# Fitting a minibinder to the helices of FlgN

How do you cover a patch of greasy side chains without stranding the polar groups around it? That is the problem on this face of the FlgN protein from Heyndrickxia, where helices present leucine, isoleucine, valine and methionine among amides and charges. Burying hydrocarbon is generally favorable, whereas burying a polar group costs energy unless it finds a partner.

Target sequence: MSAEKLIACLEKLEKLHNSLFKLACEKTEVIKNQDMERLQKMVNEEQAHIRAISALEKEREKCARAFTGSDHPVTVTECIAAASGEERTQLEALRKRLINAVDKLKRQNDLNQMLIYQALQFVNLTLDLIYPKTQPATYAPPSRQPVQAGGKPRFDSKV

Starting binder, 64 residues: MSPKERAIEQAIKILLLAALARAVSPEIDRVFERVYRKAMRHGSPSSRRRLRKIRKEWDEIKRQ

Predicted complex (target, then binder):
Amino acid sequence: MSAEKLIACLEKLEKLHNSLFKLACEKTEVIKNQDMERLQKMVNEEQAHIRAISALEKEREKCARAFTGSDHPVTVTECIAAASGEERTQLEALRKRLINAVDKLKRQNDLNQMLIYQALQFVNLTLDLIYPKTQPATYAPPSRQPVQAGGKPRFDSKV
Amino acid sequence: MSPKERAIEQAIKILLLAALARAVSPEIDRVFERVYRKAMRHGSPSSRRRLRKIRKEWDEIKRQ
């Protein structure tokens, strides 16, 4: 009885993460096609999902404390340890599904980030071909090349 | 449109796409500033007007 609210909250979290995964998969194609209009709409959709997930995470913590009778934050794993019978089985299955949904989303977001970094490398090469690097005569940083006894390189070609 | 101008247009499109995709990196900001500065320095008056509009769009996206 007391786990019903926790279970419902976890089911909603799973659905939102799966919906974000679908958006992340579509984003891969939108990036490849450079569809700026669709990408802008997707940003708004993603932000709405993230706000809903944030609210559900606060609700989940409240439901988990109520289920265990605790005055402190409680994890889903701790809720499972306190549960028995069918409720424990449901919580175990939901935790497993939610972890998988989060992992799938993370992997797809990492792929999308890699695609963008590859595009940025093309921009850097293009800029260097159009405007070969030149340092102003009055600016000669020793550092850049960096410069740098043990220093790290900088992206901005030491302009 | 010249080949150089086409290349700058493509670079700006990629940077706007990266900002819209919420790629979080100081590198993206630095690359945009470099492209913007070079294009403003070497551009015609009409190109500079277009670039200022693009700058406003960039700033708005980054605030989101």

Every structure here is a model, and every gain, loss or tie is computed rather than measured. Each step applies one or more swaps to the reference, meaning the best binder so far, and is judged against it.

## Step 1: p.Val24Leu

With p.Val24Leu, predicted binding is essentially unchanged. The binder's loop residue Val24 only grazes target Gln113, and leucine finds no lasting partner, so the extra carbon seems to have little to bury against. The starting design remains the reference.

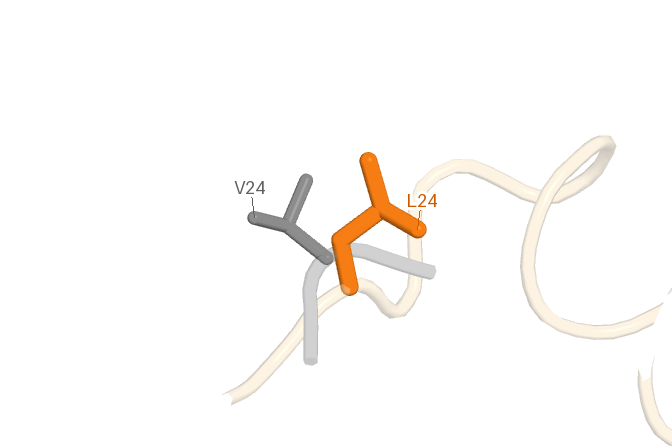
The p.Val24Leu site has no target residue near enough to draw; close-ups show old side chains in gray, new ones in orange and target residues in blue. In every panel, a dashed line is a polar contact in that particular model; the text counts only contacts that most of the models share.

## Step 2: p.Leu17Val + p.Lys38Glu

The pair p.Leu17Val + p.Lys38Glu outperforms the reference in silico and replaces it. On the binder's first helix, Val17 keeps leucine's contacts with target Ile31, Gln34 and Met36 and adds Leu39, suggesting that a shorter side chain nestles well here. On the second helix, position 38 lies against target Tyr131 both before and after the charge reversal. Neither swap can be credited alone.

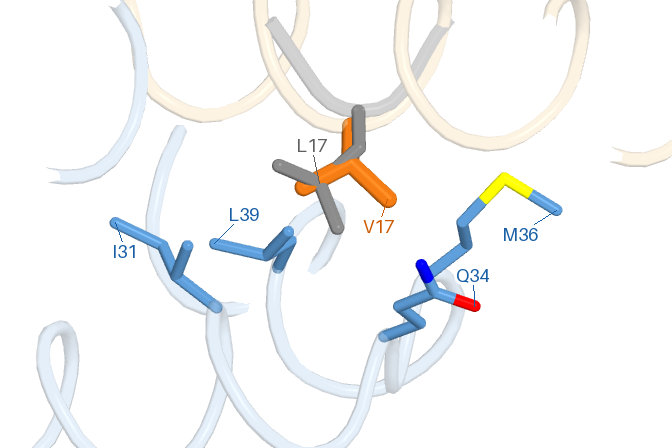
The p.Leu17Val swap beside target Ile31, Gln34, Met36 and Leu39.

## Step 3: p.Leu15Tyr

After p.Leu15Tyr, predicted binding is sharply reduced. Like leucine, tyrosine at this first-helix position only brushes target Leu120. Elsewhere some contacts appear, but the hydrogen bonds from binder Gln10 to target Gln34 and binder Glu27 to target Gln121 vanish. The ring may disturb how the binder sits while adding little of its own.

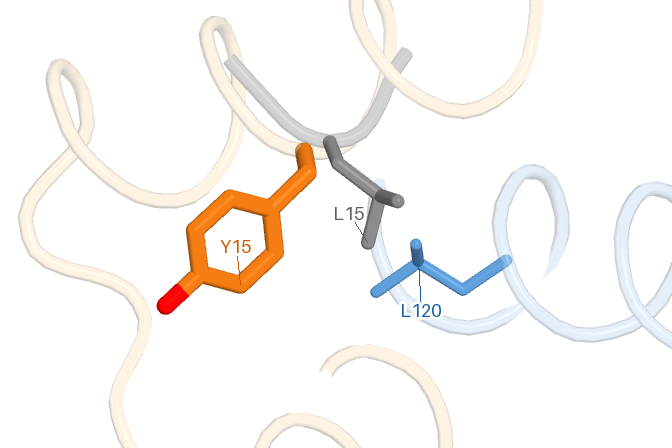
The p.Leu15Tyr swap beside target Leu120.

## Step 4: p.Ile8Pro + p.Ala21Gly

The variant p.Ile8Pro + p.Ala21Gly underperforms badly in silico, and its placement on the target becomes uncertain. In the reference, binder Ile8 skims target Leu127, Ile130 and Tyr131, while binder Ala21 rests on target Ile31 and hydrogen-bonds through its backbone to target Lys27. Proline lacks the amide hydrogen a helix needs, and glycine loosens the backbone, so either could undermine the first helix.

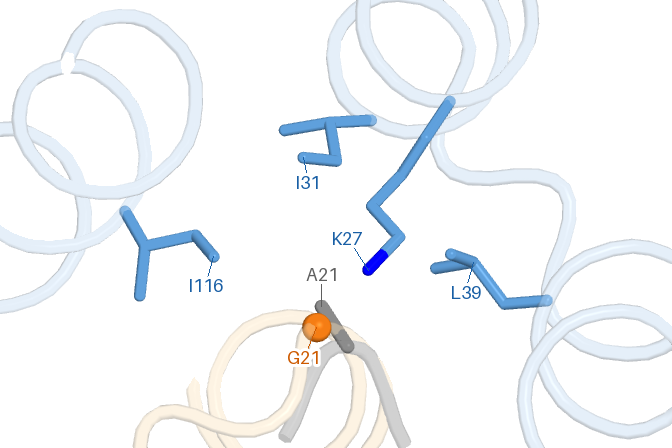
The p.Ala21Gly swap with target Lys27, Ile31, Leu39 and Ile116.

## Step 5: p.Ala18Arg + p.Arg34Phe

Predicted binding is greatly reduced by p.Ala18Arg + p.Arg34Phe, which yields no reliable bound arrangement. Binder Arg34 normally lies along target Leu127 and forms a salt bridge with target Asp128, a pairing phenylalanine cannot make. Meanwhile, a long cation replaces binder Ala18, which sits just within reach of the hydrophobic target Ile116. Both are plausible causes.

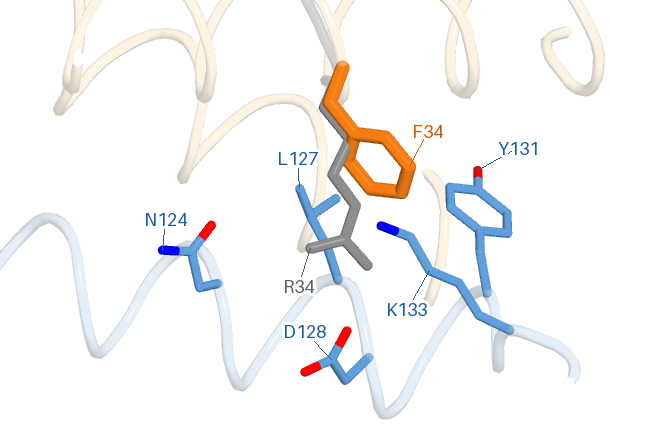
The p.Arg34Phe swap, laid onto the reference pose, near target Asn124, Leu127, Asp128, Tyr131 and Lys133.

## Step 6: p.Ala18Asn

On its own, p.Ala18Asn underperforms in silico by a wide margin. Asparagine makes more contact than alanine, pressing on target Ile116 and hydrogen-bonding to its backbone. However, binder Ala23 loses Ile116, and binder Gln10 and Glu27 lose their hydrogen bonds to the target. Position 18 may have too little room for a larger side chain, even one that finds a polar partner.

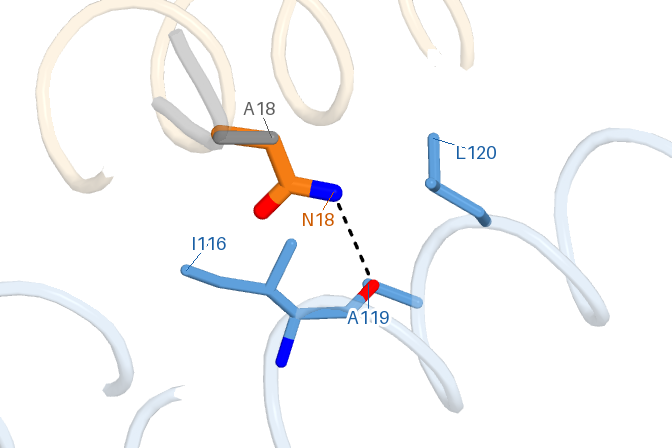
The p.Ala18Asn swap with target Ile116, Ala119 and Leu120.

## Step 7: p.Ile28Thr

Predicted binding is improved by p.Ile28Thr, which is carried forward. Near the start of the second helix, threonine keeps isoleucine's contact with target Leu120 and adds Tyr117. The binder shifts, bringing its Ile14 and Leu15 onto Leu120 too, while giving up some contact with target Gln34, Met36 and Ile130. Threonine is branched like isoleucine but smaller, which may let the helices settle around Leu120.

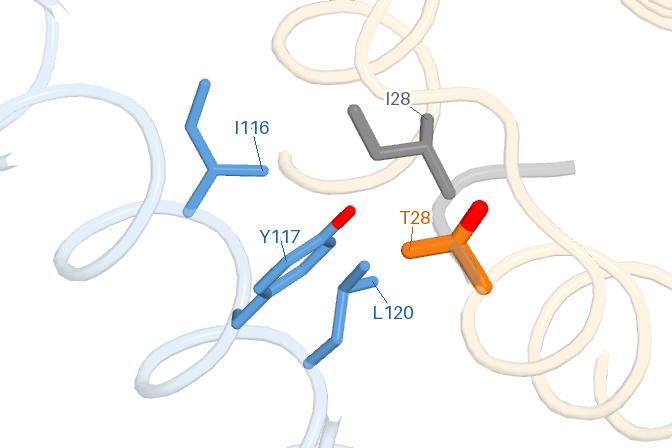
The p.Ile28Thr swap with target Ile116, Tyr117 and Leu120.

## Step 8: p.Ala23Arg

The swap p.Ala23Arg underperforms in silico. In the binder's loop, Ala23 rests on target Ile116, whereas arginine holds no consistent contact. The binder moves, and its Ile14 and Leu15 leave target Leu120. A long, charged side chain seems a poor substitute for a methyl group on this nonpolar spot.

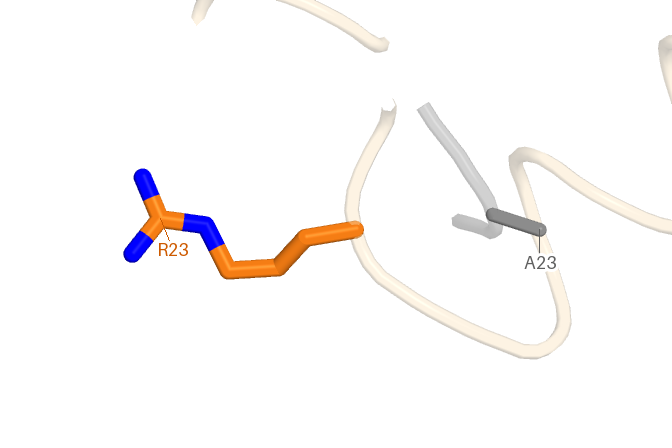
The p.Ala23Arg site, with the old binder laid onto the new pose and no target residue close enough to draw.

## Step 9: p.Lys4Val + p.Leu15Trp

With p.Lys4Val + p.Leu15Trp, predicted binding is heavily reduced. Binder Val4 retains lysine's contacts with target Ile130 and Tyr131, but Trp15 only grazes target Leu120, where leucine packed. The pose changes and binder Ile14 loses target Val123. Given the tyrosine result, the ring is the likelier culprit, though this pair cannot prove it.

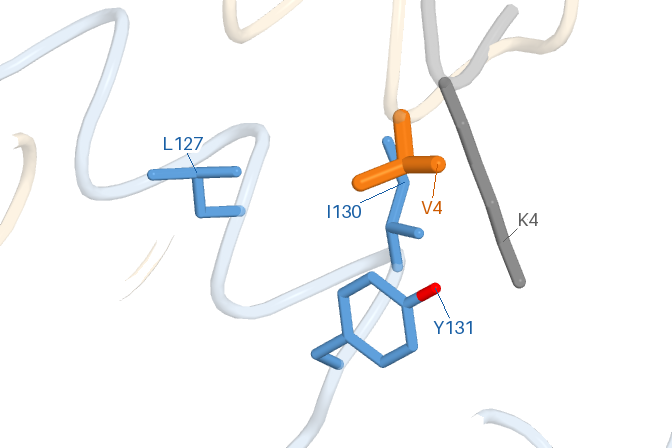
The p.Lys4Val swap with target Leu127, Ile130 and Tyr131.

## Step 10: p.Ala23Asn

For p.Ala23Asn, predicted binding is reduced. Asparagine still touches target Ile116, but the binder shifts, separating its Leu15 from target Leu120 and its Val17 from Ile116. Together with the arginine result, this suggests that larger polar residues at this loop position upset neighboring packing.

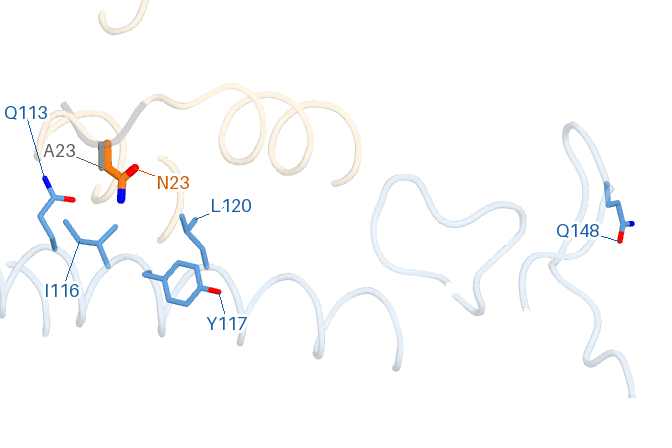
The p.Ala23Asn swap near target Gln113, Ile116, Tyr117, Leu120 and Gln148.

## Step 11: p.Ala11Phe + p.Ala18Leu

The combination p.Ala11Phe + p.Ala18Leu underperforms in silico. Both first-helix positions gain contact: Phe11 extends beyond target Val123 to Thr126, Leu127 and Ile130, and Leu18 presses on target Ile116 and Leu120, which alanine only skimmed. Yet the binder moves, its Ile14 leaving target Ala119 and Leu120 and its Leu15 also leaving Leu120. The added bulk may prop the helix away, with either swap responsible.

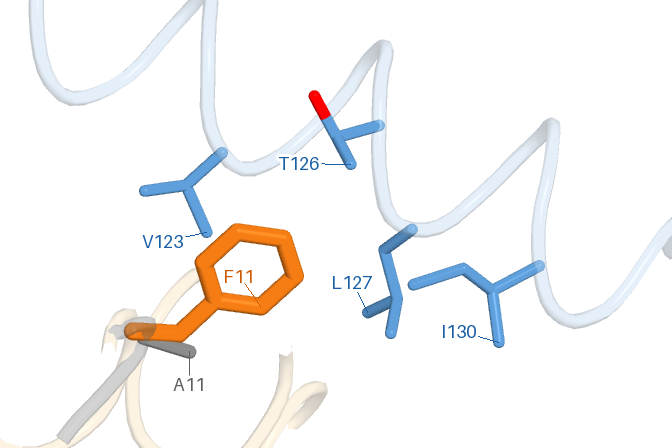
The p.Ala11Phe swap with target Val123, Thr126, Leu127 and Ile130.

## Step 12: p.Val24Ser

Introducing p.Val24Ser leaves predicted binding reduced. Neither side chain has a persistent target partner, so direct contacts do not explain the result. Binder Ile14 does lose target Leu120 amid other rearrangements. Since leucine was tolerated earlier, a nonpolar residue here may help shape the binder's loop.

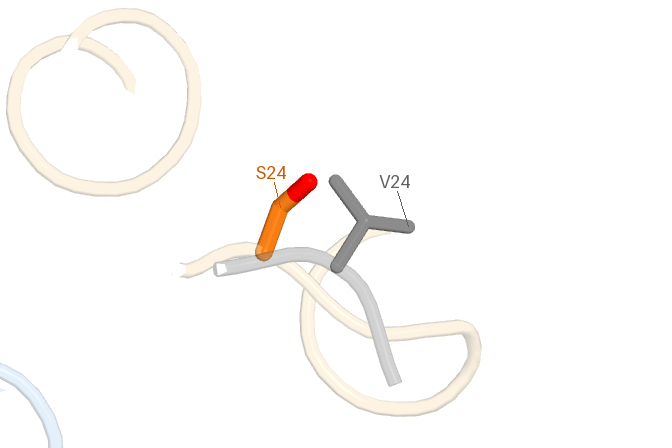
The p.Val24Ser site, with no target residue within drawing range.

## Step 13: p.Leu20Ser

The p.Leu20Ser variant underperforms in silico. Serine, late in the first helix, still touches target Leu39, while binder Gln10 loses its hydrogen bond to target Gln34. A small hydroxyl-bearing side chain probably covers this greasy surface less well than leucine.

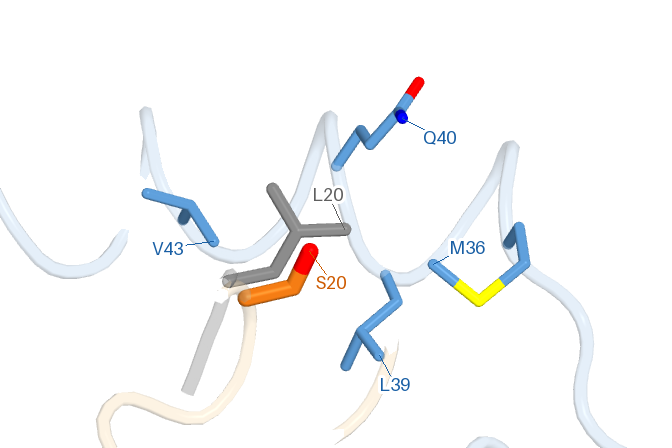
The p.Leu20Ser swap with target Met36, Leu39, Gln40 and Val43.

## Step 14: p.Lys4Arg + p.Leu15Phe

Under p.Lys4Arg + p.Leu15Phe, predicted binding is reduced. Binder position 4 keeps target Ile130 and Tyr131, and position 15 keeps target Leu120, so the contacts offer no clear reason. The result fits a dislike of rings at position 15, but the arginine could also contribute.

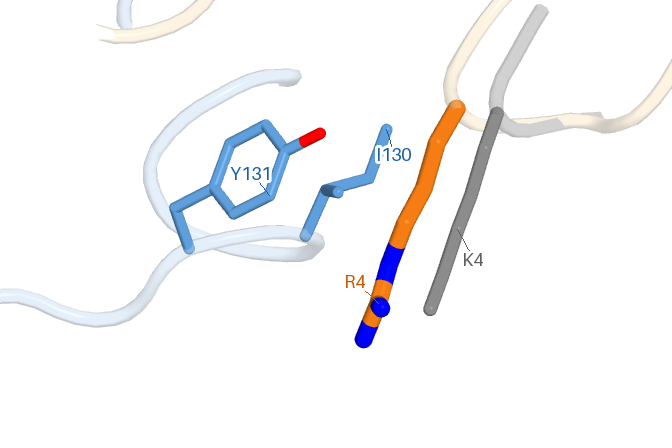
The p.Lys4Arg swap beside target Ile130 and Tyr131.

## Step 15: p.Ala11Leu + p.Val31Leu

Together, p.Ala11Leu + p.Val31Leu outperform the reference in silico, and both are kept. As the binder shifts, its position 11 trades target Val123 for Leu127 and Tyr131. On the second helix, Leu31 keeps target Leu120, leaves Val123, reaches Tyr117, Gln121 and Asn124, and hydrogen-bonds through its backbone to Asn124. Longer, flexible aliphatic side chains may fill these spaces better, although their separate contributions are unknown.

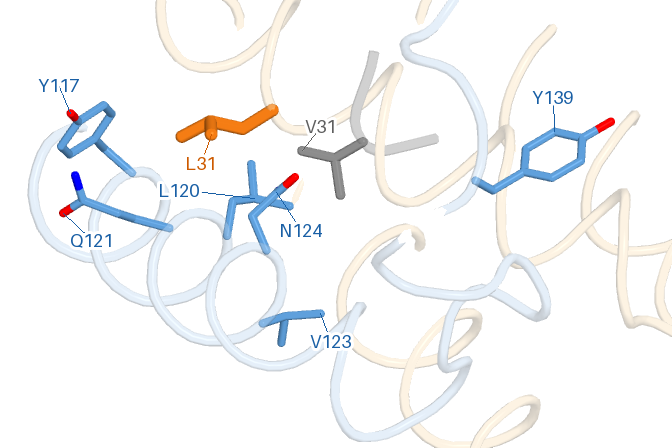
The p.Val31Leu swap with target Tyr117, Leu120, Gln121, Val123 and Asn124.

## Step 16: p.Arg22Met

With p.Arg22Met, predicted binding is improved, and the swap is retained. Arginine in the binder's loop only brushes target Gln47 and Gln113. Methionine tucks against target Gln113, Ile116 and the loop stretch Gly151, Lys152 and Pro153. Binder Ala23 gives up Ile116, while binder Ala18 settles onto Ile116 and Leu120 of the target. Methionine probably suits this niche because it offers reach without a charge to bury.

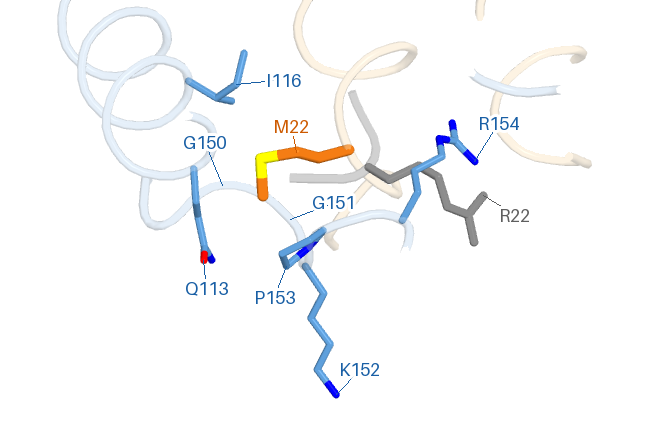
The p.Arg22Met swap with target Gln113, Ile116 and the loop from Gly150 to Arg154.

## What the predictions favor on FlgN

The best design carries p.Ala11Leu + p.Leu17Val + p.Arg22Met + p.Ile28Thr + p.Val31Leu + p.Lys38Glu. It far outperforms the start in silico, with a confidently modelled interface.

Final sequence: MSPKERAIEQLIKILLVAALAMAVSPETDRLFERVYREAMRHGSPSSRRRLRKIRKEWDEIKRQ

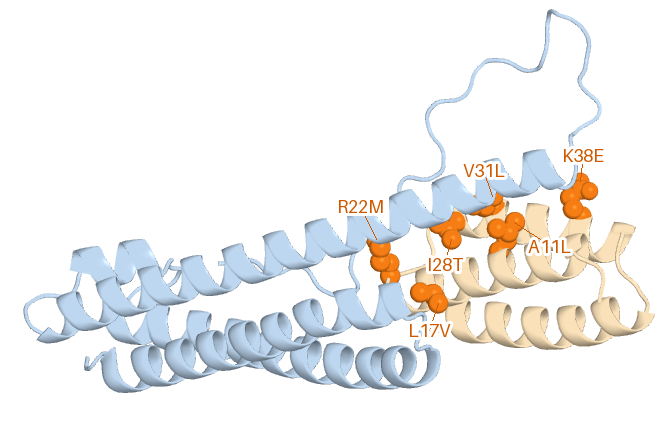
The final complex, with the target in pale blue, the binder in pale orange and side chains that differ from the start as orange spheres.

The predictions favor aliphatic cover along the target helix from Ile116 to Tyr131. Binder Leu11, Ile14, Leu15 and Leu31 surround target Val123, while small Ala18 and Thr28 meet target Leu120. Binder Val17, Leu20 and Ala21 cover the neighboring patch of target Ile31, Met36 and Leu39. Uncharged, flexible Met22 spans target Ile116 and the nearby loop.

Polar contacts frame this core. Binder Arg34 pairs with target Asp128 and Asn124, though it lies near the like-charged Lys133, and binder Glu38 rests on target Leu127 and Tyr131. The binder's backbone around positions 19 to 23 hydrogen-bonds to target Lys27, Lys152 and Arg154.

The models argue against rings at binder position 15, larger residues at 18, larger polar ones at 23, and serine at 20 or 24. Helix breakers in the first helix and removal of Arg34 also look risky, though both appear only in paired swaps. Above all, the predictions favor side chains sized to their space, since new contacts can come at the expense of the packing next door.